# Mutating a minibinder against a YopX domain protein

The target is a YopX protein domain-containing protein from Bacteroidota, and the sequence used may represent a single domain of it. The site considered here consists mostly of loops and mixes acidic, aromatic and aliphatic side chains.

Target sequence: MRVKCKYCDVDLTDDLKEVQAPRQLKEVDGEDFIDRGQFFISDGEYYSGTKNQIIINKDDLRNSKNHPDLSRLNGCCGLDGLDGLNKVCVNGHEIGTEKSDCWIAHSIIFDNEKIKIE

Starting minibinder, 92 residues: GLSVRETLEALNRRMELVAQGRLSRQNLLQDTKDMAKGFSDPGDLQQIISEFQRQAAATTDPDRRKRLAAVIFVIAKQKAKVEEEQALARLQ

Co-folded model of the target and the binder:
């Protein structure tokens, strides 16, 4: 599966494989929630409010940059993702939320309305 | 919005749910931010911070201390945002 910006069709990931065992996911501060090369479709159990959203490793995100609204870029040693969408594609379209602060597990959570797959 | 007391009670309950594995840490921090946004008086946010600092100093559980530190940090960032907004409004 490959994720693309819905509006400009730029690739946001390479091909990713679905996580087969949800217990492989880790909510450990400062560590990756999900391994590189994988995606997870949230079931809402670990991340209530993210049900059906595509979650990837933060290092798998391509052709993106931080949101230009600095108020979305809060965090201590990374982005805490608590102020809404903080990532845009290279053409400036909102795509999702990076969580990379040292107090949380690291991931990218896509906004399903802003992206398309394949 | 919630009062200072209601916010303290709600966040203490949520930190306990995290300790029990019944709430994710990310949900705790998002709820903390959402509750903190309900305060327009930075003094109220400071009251919440001060109480959680007192709890952090009193506990011997390092995991609970870490949860309190994270919650304090989120509230402190919101307090600083409110103070900045108020300072900017006075310049206009």
């Amino acid at each position: 599966m490959r994720v693309k910006c819905k509006y400009c069709d730029v690739d946001l990931t390479d091909d990713l494989k679905e996580v087969q065992a949800p217990r492989q996911l880790k909510e450990v501060d400062g560590e990756d929630f999900i391994d590189r090369g994988q995606f997870f479709i949230s079931d809402g159990e670990y991340y209530s409010g993210t049900k059906n959203q595509i979650i990837i490793n933060k290092d798998d995100l391509r052709n993106s940059k931080n949101h230009p609204d600095l108020s979305r870029l809060n965090g201590c040693c990374g982005l805490d993702g608590l102020d809404g969408l903080n990532k845009v594609c290279v053409n400036g379209h909102e795509i999702g939320t990076e969580k990379s602060d040292c107090w949380i597990a690291h991931s990218i959570i896509f906004d399903n309305e802003k992206i398309k797959i394949e | 919005g919630l009062s200072v007391r209601e916010t303290l009670e709600a966040l203490n309950r949520r930190m306990e749910l995290v300790a029990q594995g019944r709430l994710s840490r990310q949900n705790l921090l998002q709820d903390t931010k959402d509750m903190a946004k309900g305060f327009s008086d930075p003094g109220d946010l400071q009251q919440i911070i001060s109480e959680f600092q007192r709890q952090a100093a009193a506990t011997t559980d390092p995991d609970r201390r870490k949860r309190l530190a994270a919650v304090i940090f989120v509230i402190a960032k919101q307090k600083a945002k409110v103070e900045e907004e108020q300072a900017l409004a006075r310049l206009q």

All structures and effects on binding are computed rather than measured, reflecting a structure prediction model's assessment of the interface. The starting binder cannot be placed reliably on the target. Each variant is made from, and compared with, the best design so far, called the template.

1. K33L/A69V, in binder helices 2 and 4, is expected to hurt binding. Both positions become more hydrophobic, but neither design has a dependable pose, so contacts cannot explain the result.

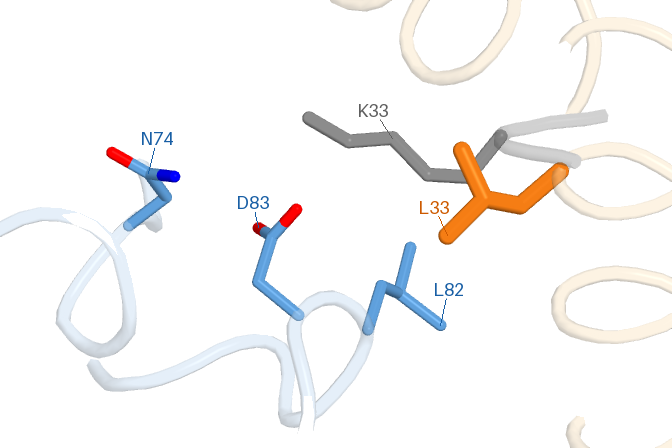
K33L near target N74, L82 and D83, with the old side chain in gray, the new one in orange and target residues in blue. Throughout, dashed lines are the polar contacts of just the one model drawn; the discussion ignores those that don't recur across predictions.

2. S24N/Q30R/F73R is expected to hurt. It alters a binder loop and adds positive charge to helices 2 and 4, yet the binder's placement stays unresolved.

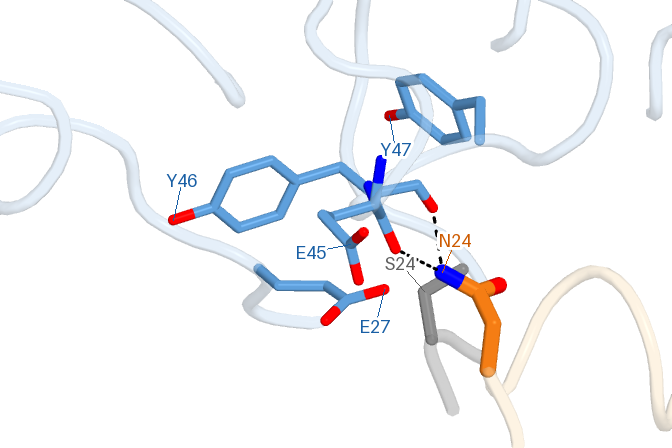
S24N with target E27, E45, Y46 and Y47.

3. Q30W, in helix 2, is expected to hurt. Swapping a polar amide for a bulky aromatic ring yields no clear binding mode, and the starting design remains the template.

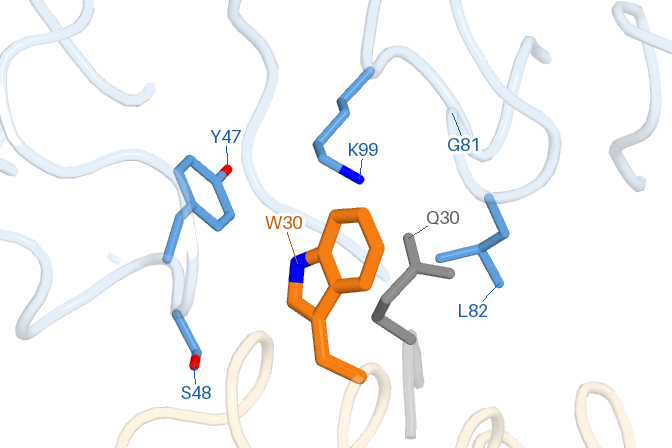
Q30W with target Y47, S48, G81, L82 and K99.

4. Together, the helix 2 mutations Q26H/N27I/L29F are expected to hurt. This stretch becomes more aromatic and less polar, but there are no trustworthy contacts to interpret.

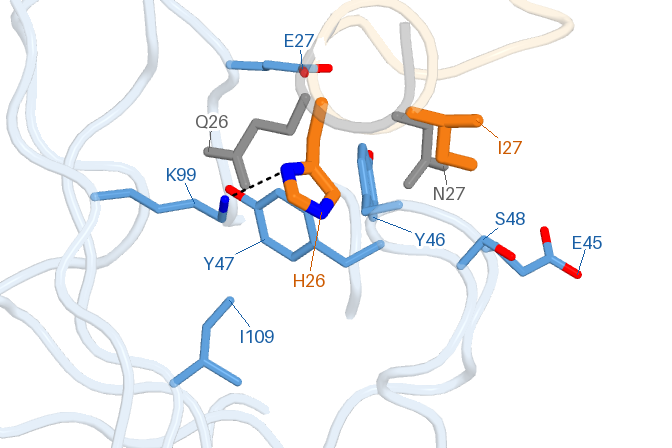
Q26H and N27I amid target residues including Y46, Y47, S48 and K99.

5. A70R, in helix 4, is expected to help. The binder now adopts a well-defined pose, with R70 forming a salt bridge to target D29 and resting against target W103. Arginine probably suits this spot because it offers both a positive charge and a long surface to lay against the indole ring, whereas alanine offers neither. This variant becomes the template.

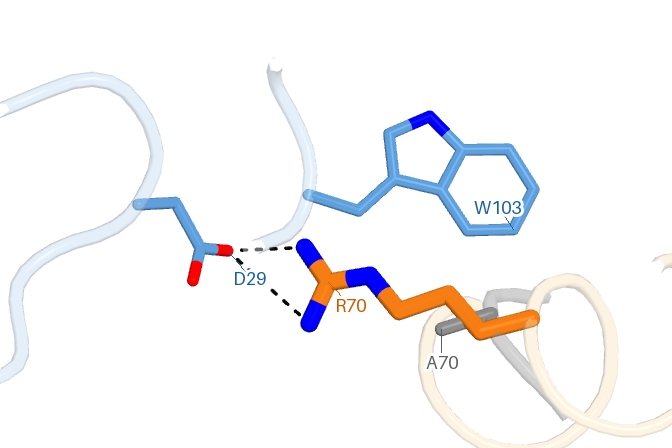
A70R with target D29 and W103.

6. In helix 2, Q26E is expected to hurt. Binder Q26 lies against target Y47 and K99, and with glutamate the pose becomes uncertain. An acid might seem a natural partner for that lysine, so these contacts do not explain the loss.

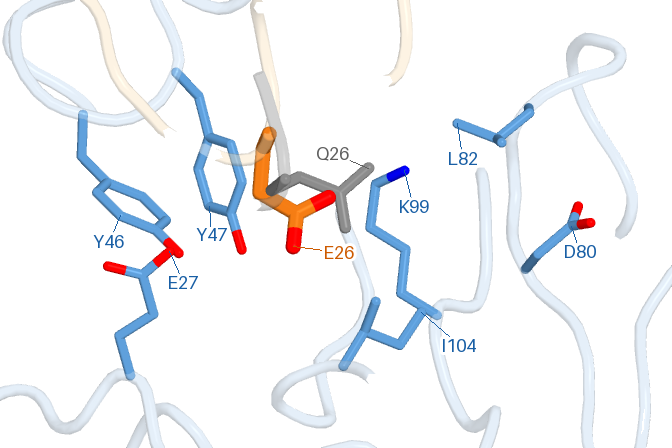
Q26E amid target residues including Y46, Y47, D80 and K99.

7. A69R, in helix 4, is expected to make little difference. Neither side chain touches the target consistently. Elsewhere, binder R25 and K66 gain salt bridges to target E27 and D29, respectively, and binder K77 gains a hydrogen bond to the backbone of target G75. These bring no net predicted benefit, and the template keeps A69.

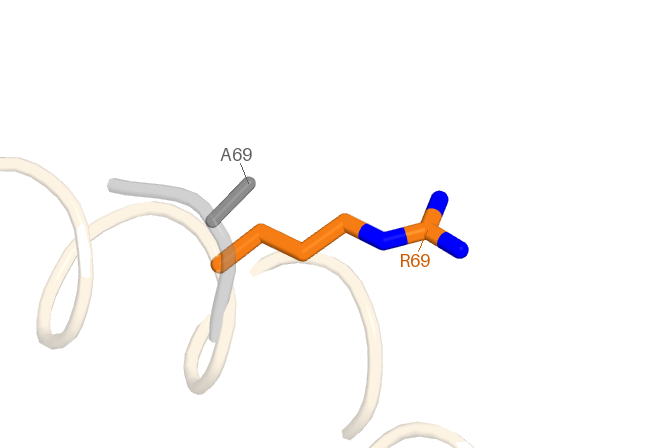
A69R, with no target residue near enough to draw.

8. R25K/N27M/Q30N, all in helix 2, is expected to hurt severely. In the template, R25 pairs with target D29 and hydrogen-bonds to the target E27 backbone, N27 hydrogen-bonds to the target S48 backbone, and Q30 touches target L82. The variant has no reliable pose. Methionine cannot reproduce asparagine's side-chain hydrogen bonding, a plausible cause, although the mutations are not separated.

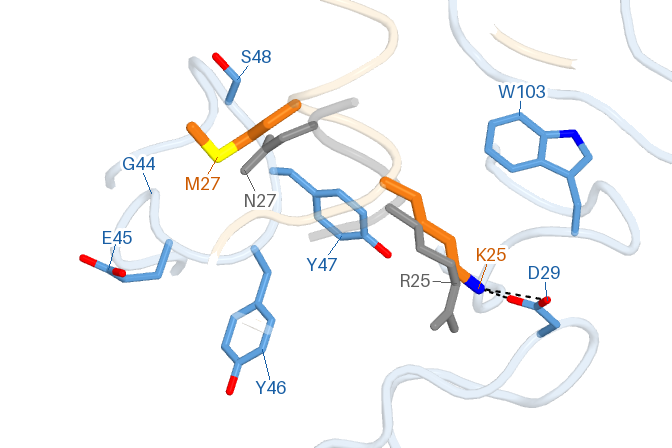
N27M and R25K amid target residues including D29, E45, S48 and W103.

9. R25K/Q26D/K33F, also in helix 2, is expected to help. Binder K25 keeps the salt bridge to target D29, loses the backbone bond to target E27 and meets target W103. Binder D26 retains glutamine's contacts with target Y47 and K99, now pairing with the lysine's charge and also touching target Y46. Binder F33 stays against target L82 but gives up lysine's salt bridge to target D83. The pose shifts, bringing binder L28 and R67 onto target W103 and breaking the salt bridge between binder R70 and target D29. The new charge pair and fuller coverage of the tryptophan may underlie the gain, but no single mutation can be credited. All three are carried forward.

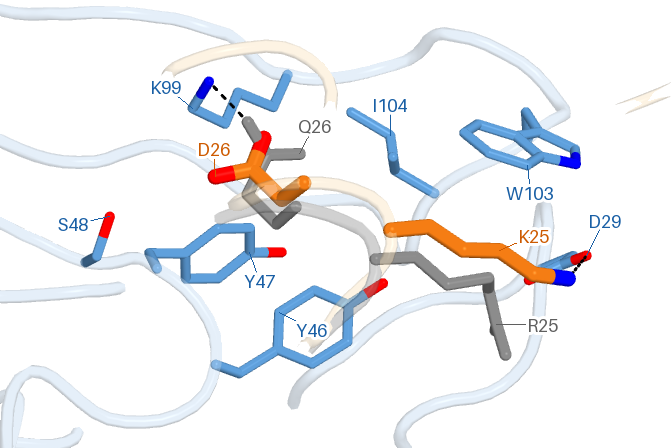
Q26D and R25K amid target residues including D29, Y46, Y47, K99 and W103.

10. The helix 4 pair K77R/A80R is expected to help. Binder R77, like the lysine before it, touches target N74 and forms salt bridges with target D80 and D83. Binder position 80 makes no lasting contact in either form. The broader guanidinium group may span the aspartates better, though the unchanged contacts leave the cause open. Both mutations enter the template.

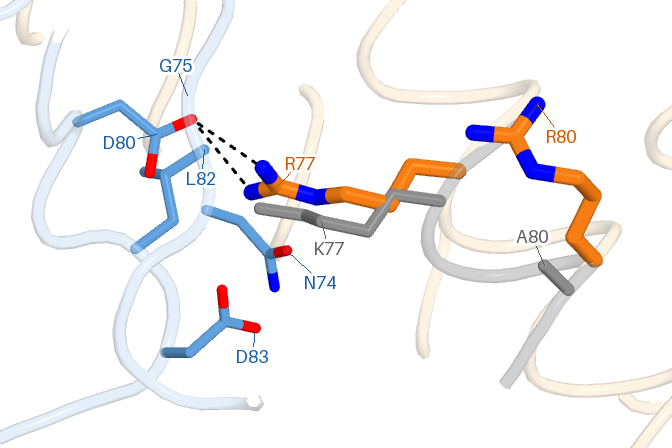
K77R and A80R with target N74, G75, D80, L82 and D83.

11. K81R, further along helix 4, is expected to help. The lysine has no consistent target partner, whereas arginine forms a salt bridge with target D83. Since the charge is the same, longer reach or better hydrogen-bonding geometry is the likely reason. The mutation is kept.

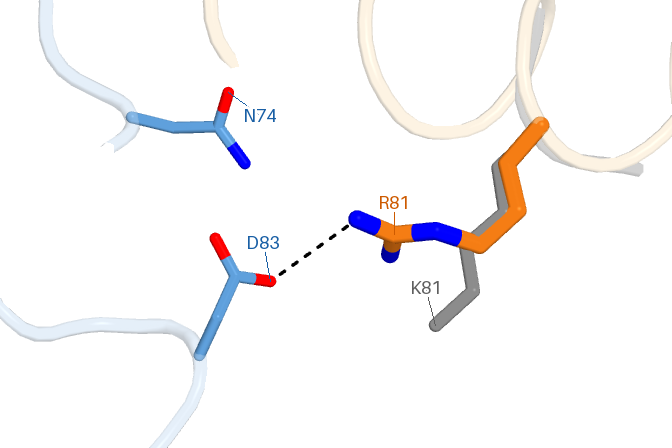
K81R with target N74 and D83.

12. R77H, in helix 4, is expected to hurt greatly. Binder R77 lies against target N74 and L82 and pairs with target D80 and D83, while the histidine variant cannot be placed with confidence. Being shorter and mostly neutral, histidine probably cannot sustain those salt bridges.

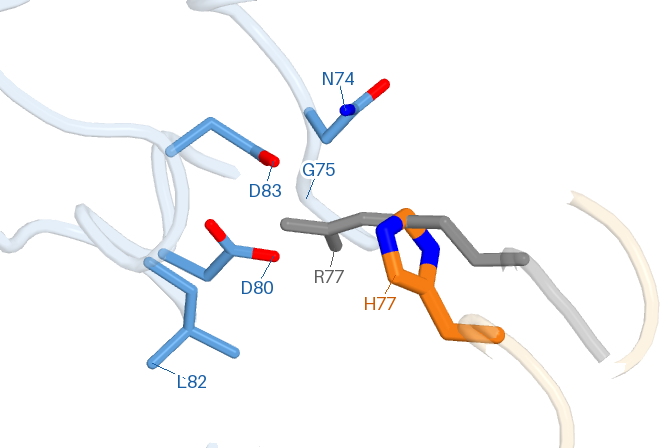
R77H with target N74, G75, D80, L82 and D83.

13. K25R/D26Q/R70A restores starting residues in helices 2 and 4 and is expected to hurt substantially. Binder R25 still pairs with target D29, but the salt bridges from binder position 26 to target K99, and from position 70 to its current partner, target D101, disappear. Target W103 still touches binder A70 and gains binder F73, but loses binder positions 25, 28 and 67. A new hydrogen bond from binder N27 to the target Y46 backbone apparently cannot compensate.

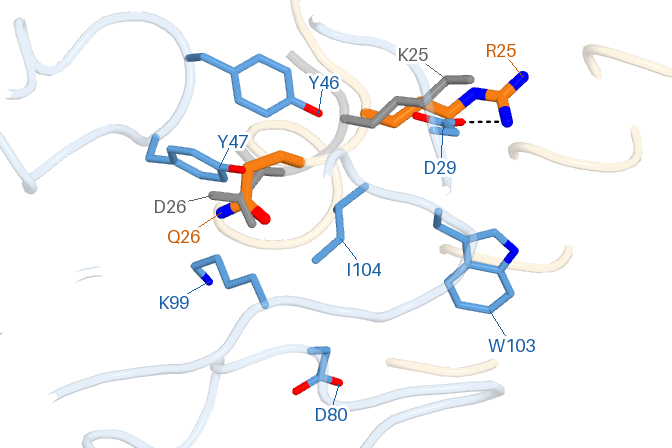
D26Q and K25R amid target residues including D29, Y47, K99 and W103.

14. L29V/R70K, in helices 2 and 4, is expected to hurt sharply. Both template residues contact target W103, and binder R70 also touches target C76 and pairs with target D101. The variant loses its defined pose despite preserving charge and hydrophobic character, suggesting that side-chain length or shape matters at one or both positions.

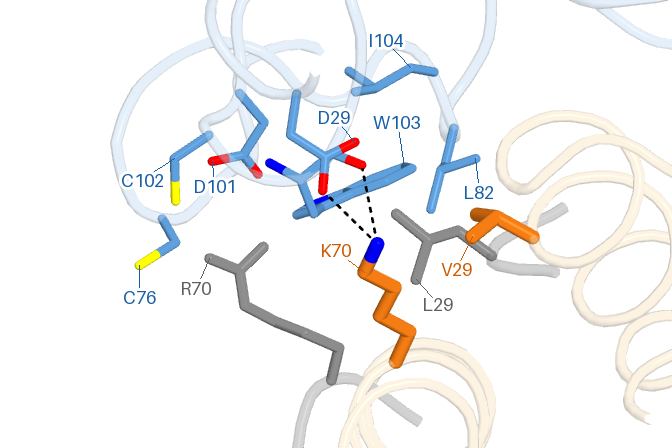
R70K and L29V amid target residues including C76, L82, D101 and W103.

15. D44E/F73L/Q78I is expected to help. Binder positions 44, in helix 3, and 78, in helix 4, make no persistent target contact before or after. In helix 4, binder F73 touches target G75 and C76, and the smaller leucine touches only C76. The contacts do not explain the gain or single out a mutation. This variant becomes the template.

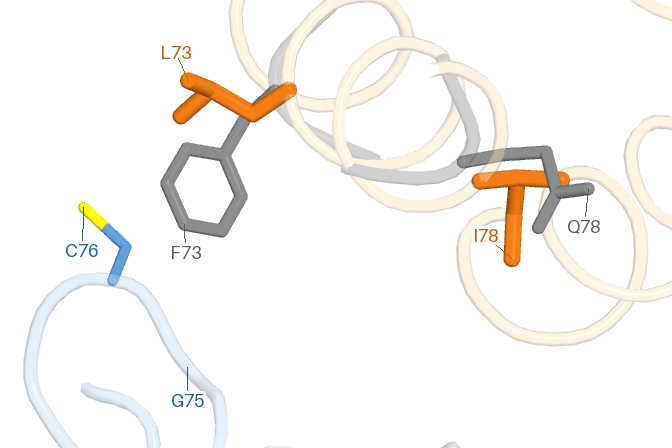
F73L and Q78I with target G75 and C76.

16. S24A/R70E/V74N is expected to hurt badly. Loop residue S24 of the template hydrogen-bonds to the backbone of target Y46, while in helix 4, R70 pairs with target D101 and V74 rests on target L82. The variant has no dependable pose. Removing the hydroxyl, setting an acid opposite an acid and making a hydrophobic contact polar could each contribute.

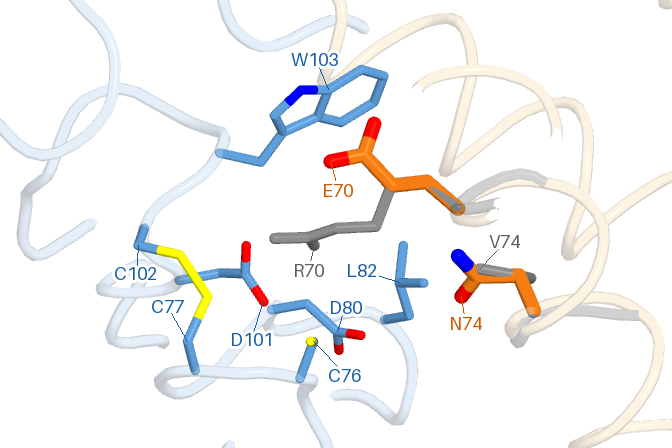
R70E and V74N, laid onto the template's pose, amid target residues including C76, L82, D101 and W103.

17. D26Q/R70A, in helices 2 and 4, is expected to hurt considerably. Binder Q26 touches target Y46 and I104 as well as Y47 and K99, but forms no salt bridge. Binder A70 loses arginine's contacts with target C76, D101 and W103. Binder L28 and R67 leave target W103 and binder L29 leaves target L82, although binder N27 gains a hydrogen bond to the target Y46 backbone. Because binder K25 is retained, unlike in variant 13, these two reversions suffice for a large predicted loss, plausibly through the missing charge pairs and reduced packing on the tryptophan.

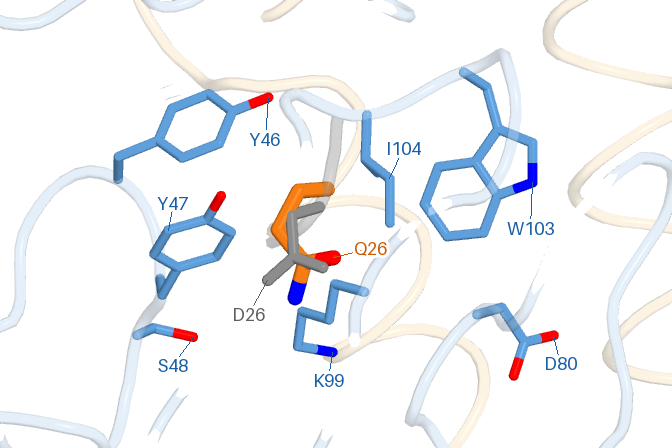
D26Q amid target residues including Y46, Y47, K99 and I104.

The best design is variant 15, which carries R25K/Q26D/K33F/D44E/A70R/F73L/K77R/Q78I/A80R/K81R. Its interface is modelled with confidence, and it is predicted to bind far better than the starting design.

Final sequence: GLSVRETLEALNRRMELVAQGRLSKDNLLQDTFDMAKGFSDPGELQQIISEFQRQAAATTDPDRRKRLARVILVIARIKRRVEEEQALARLQ

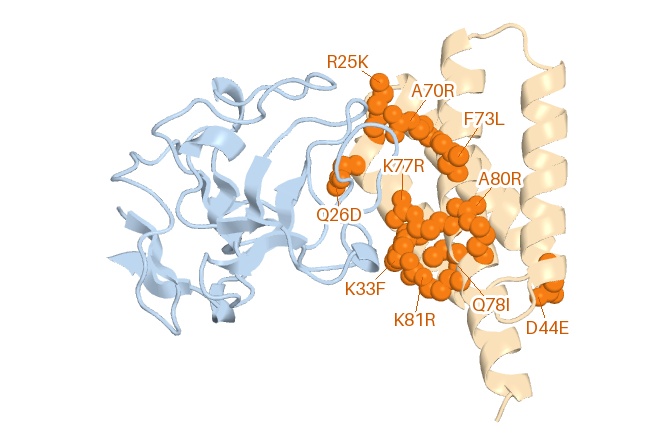
The final complex, with the target in pale blue, the binder in pale orange and side chains that differ from the start as orange spheres.

The predictions favor a binder that uses helices 2 and 4 to cover target W103 and L82 and to pair with the surrounding charges. In helix 4, they favor arginine at position 70, against target W103 and D101, and at 81, facing target D83, each supported by a single mutation. Position 77 appears to need a long, positive side chain for target D80 and D83.

Support for the other positions comes from combined mutations and modelled contacts. It favors a basic residue at binder position 25 for target D29, aspartate at 26 for target K99, and small hydrogen-bonding residues at 24 and 27 for the target loop from E45 to S48. Hydrophobic binder residues L28, L29, F33 and V74 cover target W103 and L82, while binder L73 meets target C76.

The predictions disfavor histidine at binder position 77 and, in the one background tried, glutamate at 26. They also disfavor the combinations that replace binder R70 with alanine, lysine or glutamate, or that make position 24 or 27 nonpolar. Matching charge alone appears insufficient at this site, where side-chain reach and shape also seem to count.